Mutating an antibody Fv against Panagrolaimus signal recognition particle 9 kDa protein

The target is the signal recognition particle 9 kDa protein from Panagrolaimus: MPYCLTFSDFEAAAKSLWSTASKKSPRLLLHYKNSGEIVFKVTDDISCFLFSTDQQTDLKNFEKLNIELMRMVVS

The starting Fv, numbered sequentially along its heavy (H:) and light (L:) chains, is: VH: EVQLVESGGGLVQPGGSLRLSCAASGFPSNYLYIHWVRQAPGKGLEWVASIEEVFETTSYADSVKGRFTISADTSKNTAYLQMNSLRAEDTAVYYCARFGDDYSGGYFSIPAFGYWGQGTLVTVSS VL: DIQMTQSPSSLSASVGDRVTITCRASQSIDDVLAWYQQKPGKAPKLLIYSASTLQSGVPSRFSGSRSGTDFTLTISSLQPEDFATYYCQQGYDPPYTFGQGTKVEIK

A model of the two together, with the target as the first chain:
Amino acid sequence: MPYCLTFSDFEAAAKSLWSTASKKSPRLLLHYKNSGEIVFKVTDDISCFLFSTDQQTDLKNFEKLNIELMRMVVS
Amino acid sequence: EVQLVESGGGLVQPGGSLRLSCAASGFPSNYLYIHWVRQAPGKGLEWVASIEEVFETTSYADSVKGRFTISADTSKNTAYLQMNSLRAEDTAVYYCARFGDDYSGGYFSIPAFGYWGQGTLVTVSS
Amino acid sequence: DIQMTQSPSSLSASVGDRVTITCRASQSIDDVLAWYQQKPGKAPKLLIYSASTLQSGVPSRFSGSRSGTDFTLTISSLQPEDFATYYCQQGYDPPYTFGQGTKVEIK
């Protein structure tokens, strides 16, 4: 049930947790499965969103998102 | 519909071992996030262990750390609790449980147990 | 670890009574608190999560509120099926700790 349908939905969820809605510090995680599946997770330990892919373009999108979120934290 | 069914409880001597199973249905494919919560006879509820299968994250209550091991088999949609070095104070009904979802436009894992099995009794007695 | 102090440990009440159960967290847990109902021989049932949000299928006579680290479960008009034990639980930080329970008995 916590799987987003698209990377765009996952990205929106991540930005929402980073901006103001989060109850705890959010973080972004990546996991390679033995199957070749790649799973992204964003969570503040209260809410949790996942996105699953086997596409290299999604890895690049994930890296871009991570950089964007790191800039939001730096004050 | 999400369903959780525990099995594997029974009578065991102190120092013995037992493996509990939690069979889940209605979960999305490749996602298994299961908790064990126990209740000693006439007592309250105690969280015991958790596993999130995708990231292979496990956690344990201090009372069971080093003695209990939680694991999962997604091909069987089942979580396991391996209980070793059992003690009398481990006597309880063991429930498997899952966090509830509360959001229809996207999904949240709420740290509140919305889904529970029926429980399986473990008795540790000489 | 976050301790949850629940009171009272038991109470006697009649059908139609307003019942209030309280739970105090030893530190801030924001609103990440759940209430459960448990009947003998049964698994707990989630009533309320996020301090005040009613779980689907739970009667509207149940409500929850928060003031700082103090949390309250209210049953506005007690029904025969409400005689049970009630637990609070914090979901903010593991270990996910429960209150010791409140047994609601028929007078």

All structures and binding effects here are computed, not measured.

1. After H:Tyr107→Arg and L:Val32→Asn, the predicted affinity is much lower. In the starting template, the CDR-H3 tyrosine rests on the target's Met1 and Pro2 (target residues carry no prefix), and the CDR-L1 valine on Ile46. The variant cannot be placed reliably on the target. Putting charged or polar groups at these largely nonpolar contacts may be the cause, though either mutation could dominate.

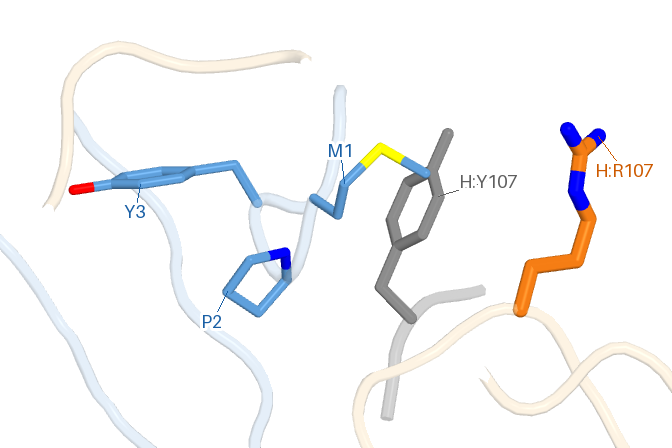
H:Tyr107→Arg, overlaid on the template's pose near Met1, Pro2 and Tyr3, with the old side chain gray, the new one orange and target residues blue. Dashes in these pictures mark polar contacts in a single prediction; the description keeps to bonds found in a majority of the models.

2. Modeled next are H:Phe108→Tyr and H:Ile110→Met, both in CDR-H3, and they appear to enhance binding. The ring at H:108 moves from Ser47 and Phe49 to Cys48, while the methionine only grazes Ile46, as the isoleucine did. H:Phe55 loses its contact with Val39. These shifts offer no clear reason for the gain. This variant becomes the template.

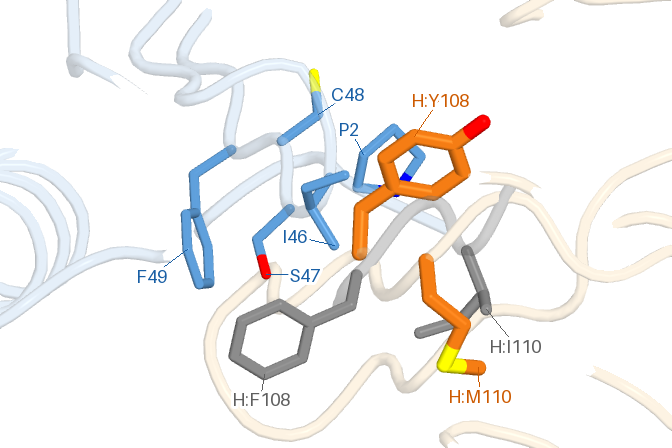
H:Phe108→Tyr and H:Ile110→Met beside Ile46, Ser47, Cys48 and Phe49.

3. The model says H:Tyr108→Phe with H:Ser109→Asn leaves the interface about as strong as before. The ring shifts from Cys48 to Ser47, and the asparagine brushes Ile46 and Ser47, where the serine brushed only Ile46. The tyrosine hydroxyl seems dispensable, which hints that the methionine mattered in variant 2. The template stays.

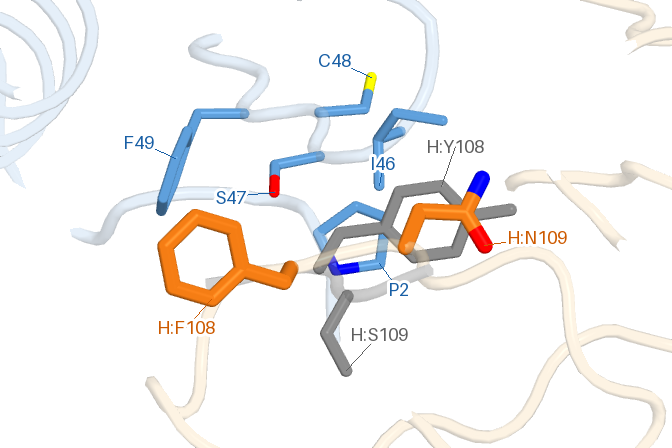
H:Tyr108→Phe and H:Ser109→Asn near Ile46, Ser47 and Cys48.

4. If H:Phe55→Thr and H:Gly106→Tyr were made, binding would probably be compromised. The CDR-H2 phenylalanine covers Leu29, Leu30, His31 and Lys41 on the target's strands, whereas the small threonine only skims the last two. H:Tyr106 gains contact with Ala13 and Phe49, H:Glu52 pairs with Lys41, and H:Glu56 meets His31. These additions apparently cannot make up for the missing ring, and the template is kept.

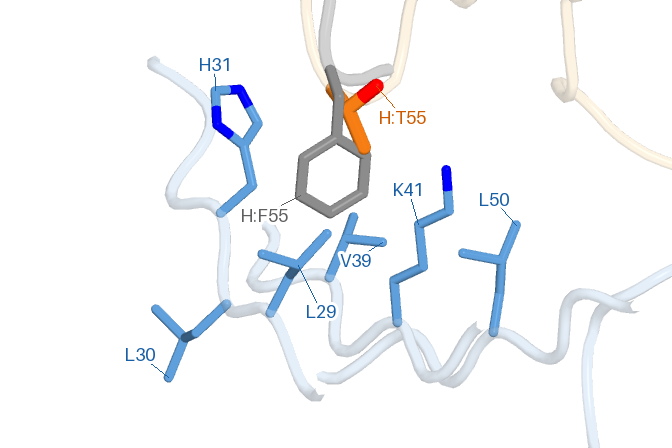
H:Phe55→Thr against Leu29, Leu30, His31 and Lys41.

5. After H:Ser29→Arg and L:Asp93→Trp, the computed affinity is far lower, and no dependable complex emerges. The CDR-H1 serine lies at the edge of Met1 and Tyr3, where arginine may be hard to fit. The CDR-L3 aspartate forms a salt bridge with Lys24, which tryptophan cannot replace. Either could explain the drop, and neither is kept.

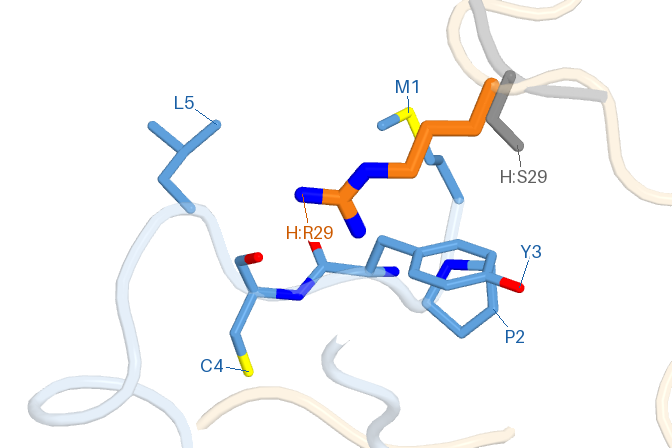
H:Ser29→Arg, overlaid on the template's pose near Met1, Pro2 and Tyr3.

6. Here the model combines H:Val54→Glu, H:Thr57→Glu, H:Tyr107→Gly and H:Ser109→Asn, and they appear to improve binding. H:Glu54 keeps the valine's backbone hydrogen bond to His31 and its packing with Lys33 and Val39, while adding another hydrogen bond to His31 and a salt bridge to Lys33. H:Glu57 pairs with Arg27 and Lys41, where the threonine had no lasting contact. In CDR-H3, glycine gives up the tyrosine's packing, by now against Phe49, and both it and the asparagine touch the target only lightly. Elsewhere, H:Glu52 pairs with Lys41, H:Phe55 regains Val39, and L:Tyr92 hydrogen bonds to the Lys23 backbone. Matching an acidic CDR-H2 to these basic strands is a plausible explanation, although no mutation is tested alone. All four enter the template.

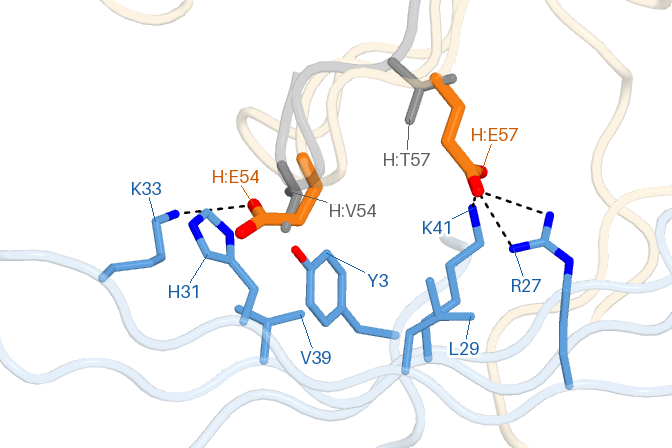
H:Val54→Glu and H:Thr57→Glu facing Arg27, His31, Lys33 and Lys41.

7. According to the model, H:Pro28→Lys, H:Tyr31→Arg, H:Phe55→Ala and H:Gly106→Arg greatly weaken the interface, leaving no credible binding mode. The variant removes the CDR-H1 tyrosine that sits on Pro2, Tyr3 and Leu50, along with the phenylalanine spanning the strands. It also puts long, positive side chains where proline and glycine lay close to the target's N-terminus. The lost rings are likely contributors, and the template stands.

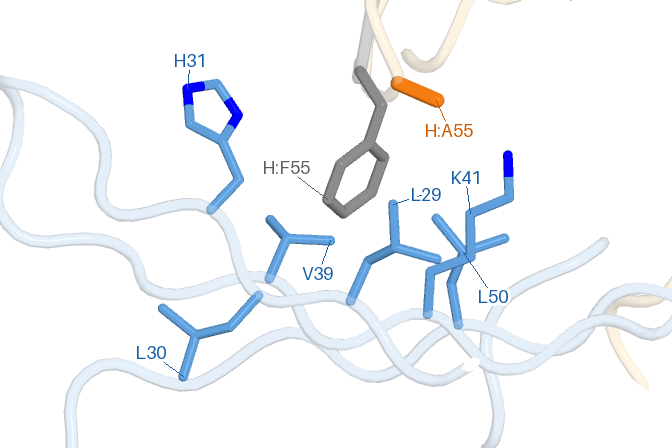
H:Phe55→Ala, overlaid on the template's pose at Leu29, Leu30, His31, Val39 and Lys41.

8. If H:Gly107→Leu and L:Tyr92→Pro were made, binding would probably be severely compromised. The model finds no convincing placement. L:Tyr92 lies against Lys24 and hydrogen bonds to both Lys23 and Lys24, the latter through its own backbone. Proline has neither the ring nor a backbone NH, and may bend CDR-L3. Leucine could also crowd the glycine's surroundings at Met1, Pro2, Cys48 and Phe49, though an earlier template accommodated tyrosine there. Both are dropped.

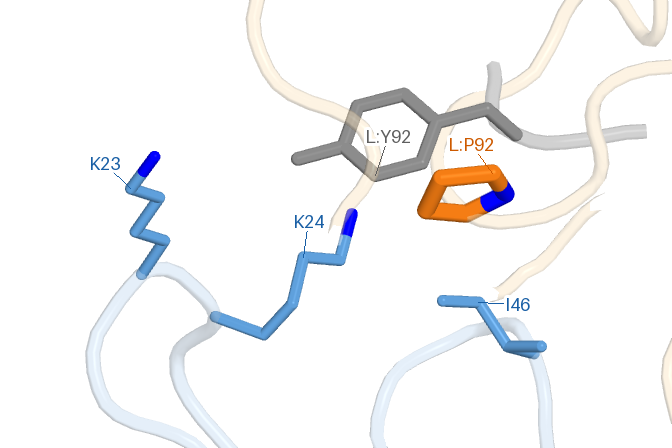
L:Tyr92→Pro near Lys23, Lys24 and Ile46.

9. After H:Tyr108→Phe and L:Pro94→Leu, the predicted affinity is essentially the same. The ring trades Ser47 and Phe49 for Pro2, but the main-chain hydrogen bond between H:108 and Cys48 survives, which may be why either aromatic serves. Neither residue at L:94 engages the target steadily. The template is unchanged.

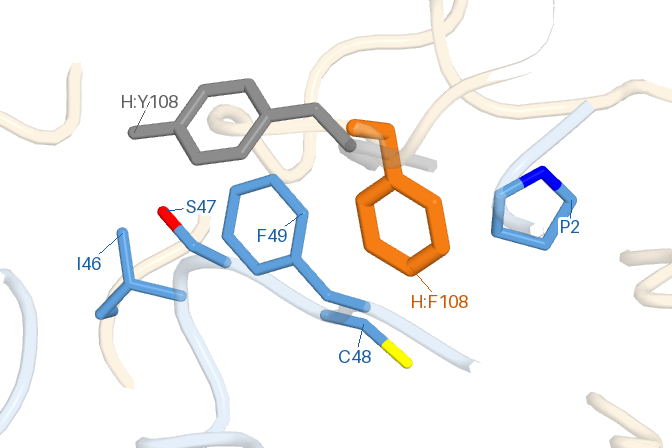
H:Tyr108→Phe among Pro2, Ser47, Cys48 and Phe49.

10. The modeled pair H:Arg98→Asn and L:Asp93→Leu appears to impair binding. Leucine merely grazes Lys24, so the aspartate's salt bridge is gone. That is the visible loss, and it agrees with variant 5. H:98, at the base of CDR-H3, makes no sustained target contact as either residue, but could act through the loop's shape. The template is retained.

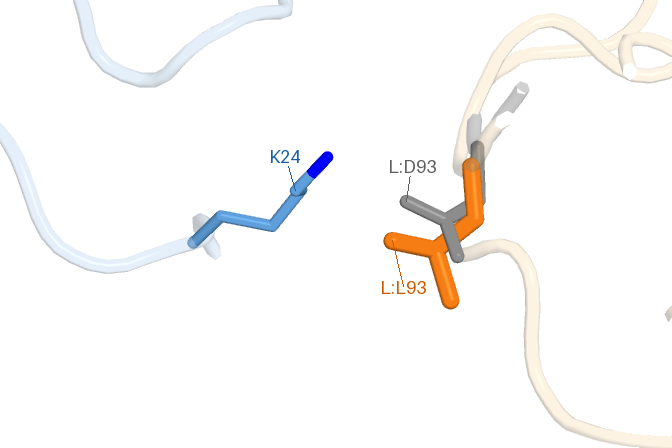
L:Asp93→Leu beside Lys24.

11. The model says H:Glu57→Ala, H:Gly105→Ala, H:Gly106→Leu and H:Tyr108→Glu weaken the interface sharply. No reliable structure of the complex results. Alanine cannot pair with Arg27 and Lys41, and glutamate is a poor substitute for a ring lying on Ser47 and Phe49. Replacing the glycines, which pass close to the target's N-terminal loop, may also restrict CDR-H3. These effects cannot be separated, and none of the mutations is kept.

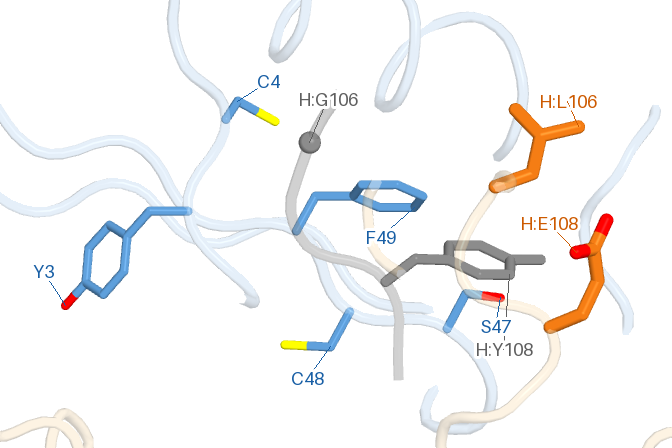
H:Gly106→Leu and H:Tyr108→Glu, overlaid on the template's pose near Tyr3, Cys4, Ser47 and Phe49.

12. With H:Ser29→Gly, H:Glu54→Pro, H:Gly106→Asn and H:Gly107→Asn, binding would probably be badly compromised, and the Fv finds no trustworthy position. Proline removes the carboxylate that pairs with Lys33 and may disrupt the backbone hydrogen bond to His31. The serine and glycines make only slight contacts, mostly around the N-terminus, so their replacements might act through crowding or loop conformation. The template stays.

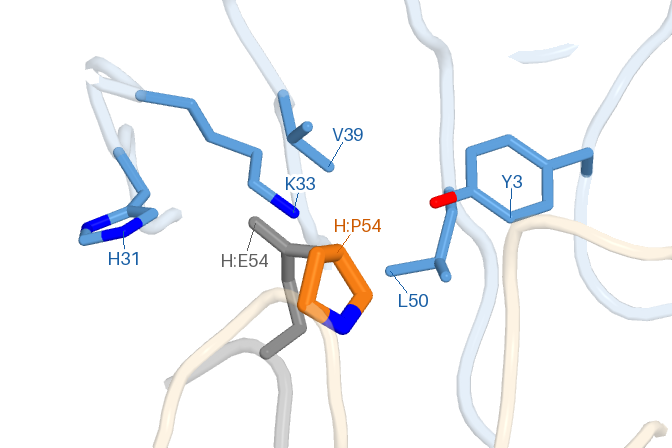
H:Glu54→Pro near His31, Lys33 and Val39.

13. After H:Tyr108→Phe and H:Pro111→Asp, the predicted affinity is higher. The phenylalanine settles against Pro2 and Cys48 and keeps the main-chain bond to Cys48. Aspartate has less contact with Ile46 than proline had, but H:Ser29 and H:Asp102 now reach Met1, the latter also hydrogen bonding to its backbone. Since the same ring swap accompanied no change in variants 3 and 9, the likelier cause is at H:111, where losing proline may let CDR-H3 reseat. This is the new template, and in it H:Gly107 and H:Met110 also make main-chain hydrogen bonds to the target.

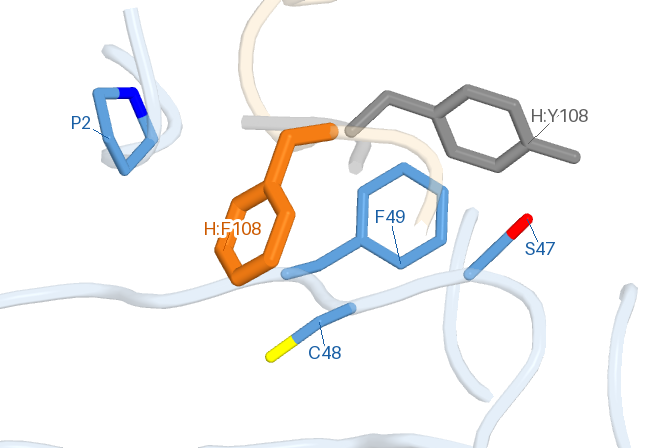
H:Tyr108→Phe beside Pro2, Ser47, Cys48 and Phe49.

14. Modeled together, H:Glu54→Asp, H:Tyr103→Arg, H:Gly107→Asp and H:Met110→Trp appear to impair binding severely, with no well-defined complex. H:Tyr103 hydrogen bonds to Ser47 and rests on it and Phe49. H:Gly107 pairs backbones with Met1 and Pro2, and H:Met110 does so with Ile46 while lying along Asp45, Ile46 and Cys48. Added charge and bulk could upset this close fit, and the shorter acid at H:54 may reach Lys33 less well. The template is kept.

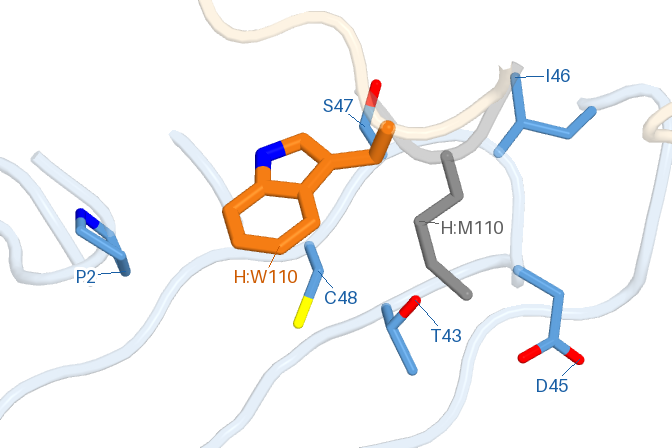
H:Met110→Trp, overlaid on the template's pose near Asp45, Ile46 and Cys48.

15. In the model, H:Tyr31→Phe and H:Asp102→Glu weaken the interface. Yet phenylalanine still meets Pro2, Tyr3 and Leu50, glutamate keeps the aspartate's interactions with Met1, and H:Phe99 gains contact with Pro2. The contacts do not explain the loss. Neither mutation is carried forward.

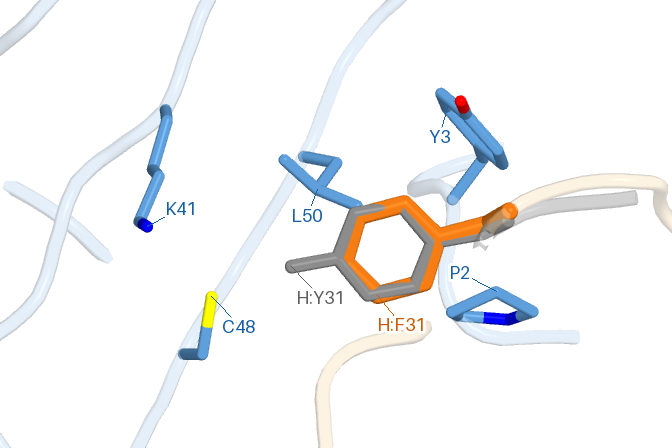
H:Tyr31→Phe against Pro2, Tyr3 and Leu50.

16. If H:Glu54→Val and H:Phe108→Tyr were made, binding would probably be greatly compromised. Valine keeps the backbone bond to His31 and the contact with Val39, but loses Lys33 and the additional hydrogen bond to His31. H:Glu52 also lets go of Lys41, and H:Tyr103 of Ser47. Tyrosine at H:108 reproduces the phenylalanine's contacts and was tolerated earlier, so the evidence points mainly to losing H:Glu54. The template stands.

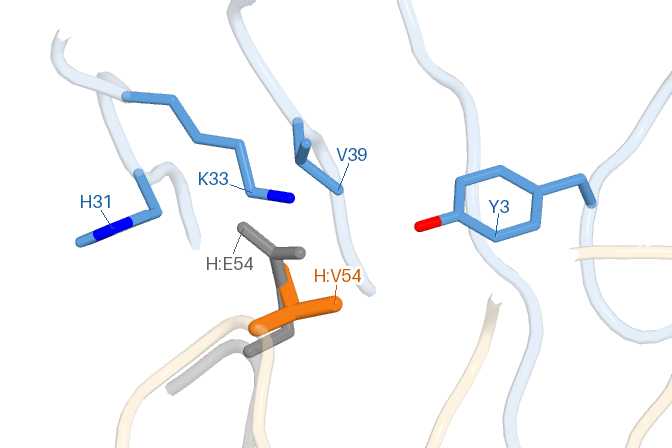
H:Glu54→Val near His31, Lys33 and Val39.

17. After H:Pro28→Ala and H:Arg98→His, the computed affinity is lower. Alanine retains little of the proline's packing against Met1, and histidine loses the arginine's faint contact with Pro2, although H:Ser29 now meets Pro2. Both variants that replace H:Arg98 fare worse, so it may support CDR-H3, but each carries another plausible cause. The template is retained.

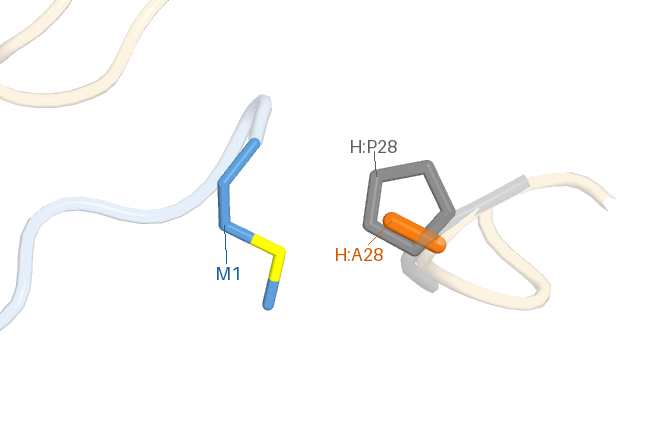
H:Pro28→Ala beside Met1.

18. The model says H:Phe55→Ile and H:Gly107→Arg weaken the interface greatly. Isoleucine holds only His31, giving up Leu29, Leu30, Val39 and Lys41, so hydrophobicity alone seems insufficient here. Arginine lies against Ser47 and Phe49, and the glycine's backbone bonds to Met1 and Pro2 disappear. H:Glu54 moves its hydrogen bonding from His31 to Tyr3, H:Glu56 meets His31, and H:Ser29 leaves Tyr3, suggesting that the heavy chain has slipped. The template is unchanged.

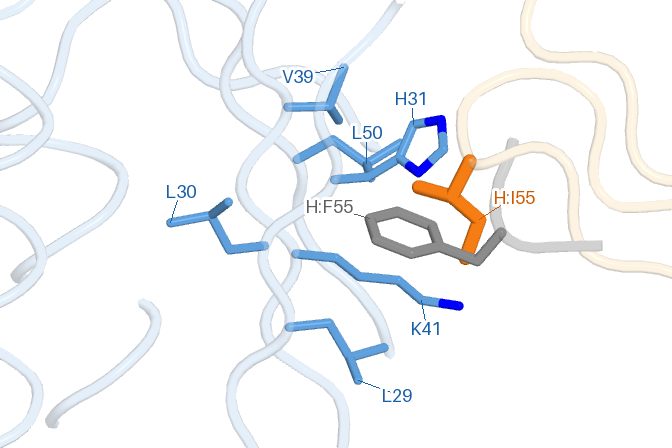
H:Phe55→Ile against Leu29, Leu30, His31, Val39 and Lys41.

The best design is variant 13, predicted to bind far better than the start and with a confidently modeled interface. It carries H:Val54→Glu, H:Thr57→Glu, H:Tyr107→Gly, H:Ser109→Asn, H:Ile110→Met and H:Pro111→Asp, with H:108 back at phenylalanine.

Its sequence is: VH: EVQLVESGGGLVQPGGSLRLSCAASGFPSNYLYIHWVRQAPGKGLEWVASIEEEFEETSYADSVKGRFTISADTSKNTAYLQMNSLRAEDTAVYYCARFGDDYSGGGFNMDAFGYWGQGTLVTVSS VL: DIQMTQSPSSLSASVGDRVTITCRASQSIDDVLAWYQQKPGKAPKLLIYSASTLQSGVPSRFSGSRSGTDFTLTISSLQPEDFATYYCQQGYDPPYTFGQGTKVEIK

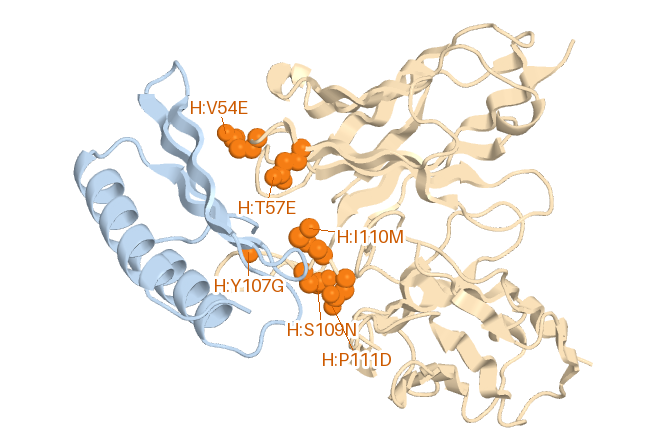
The whole final complex, with the target pale blue, the binder pale orange and side chains that differ from the start as orange spheres.

Against the target's strands, the predictions favor an acidic CDR-H2 built around a broad aromatic ring. H:Glu54 serves His31 and Lys33, H:Glu52 and H:Glu57 meet Lys41, H:Glu57 also reaches Arg27, and H:Phe55 covers the surface between them.

At the N-terminus and the stretch from Asp45 to Leu50, they favor close packing and backbone pairing. This comes from H:Pro28 and H:Tyr31 in CDR-H1, and from a CDR-H3 with H:Asp102, H:Tyr103, glycine at H:107, an aromatic at H:108, methionine at H:110 and aspartate in place of proline at H:111. On the light chain, they favor keeping L:Asp31 opposite Lys23, L:Asp93 opposite Lys24, L:Tyr92 hydrogen bonded to that loop and L:Val32 on Ile46.

The predictions argue against smaller side chains at H:55, loss of the acids at H:54 or L:93, proline at H:54 or L:92, and bulk or charge in place of the CDR-H3 glycines. Because every variant changes several residues at once, each of these preferences is an inference.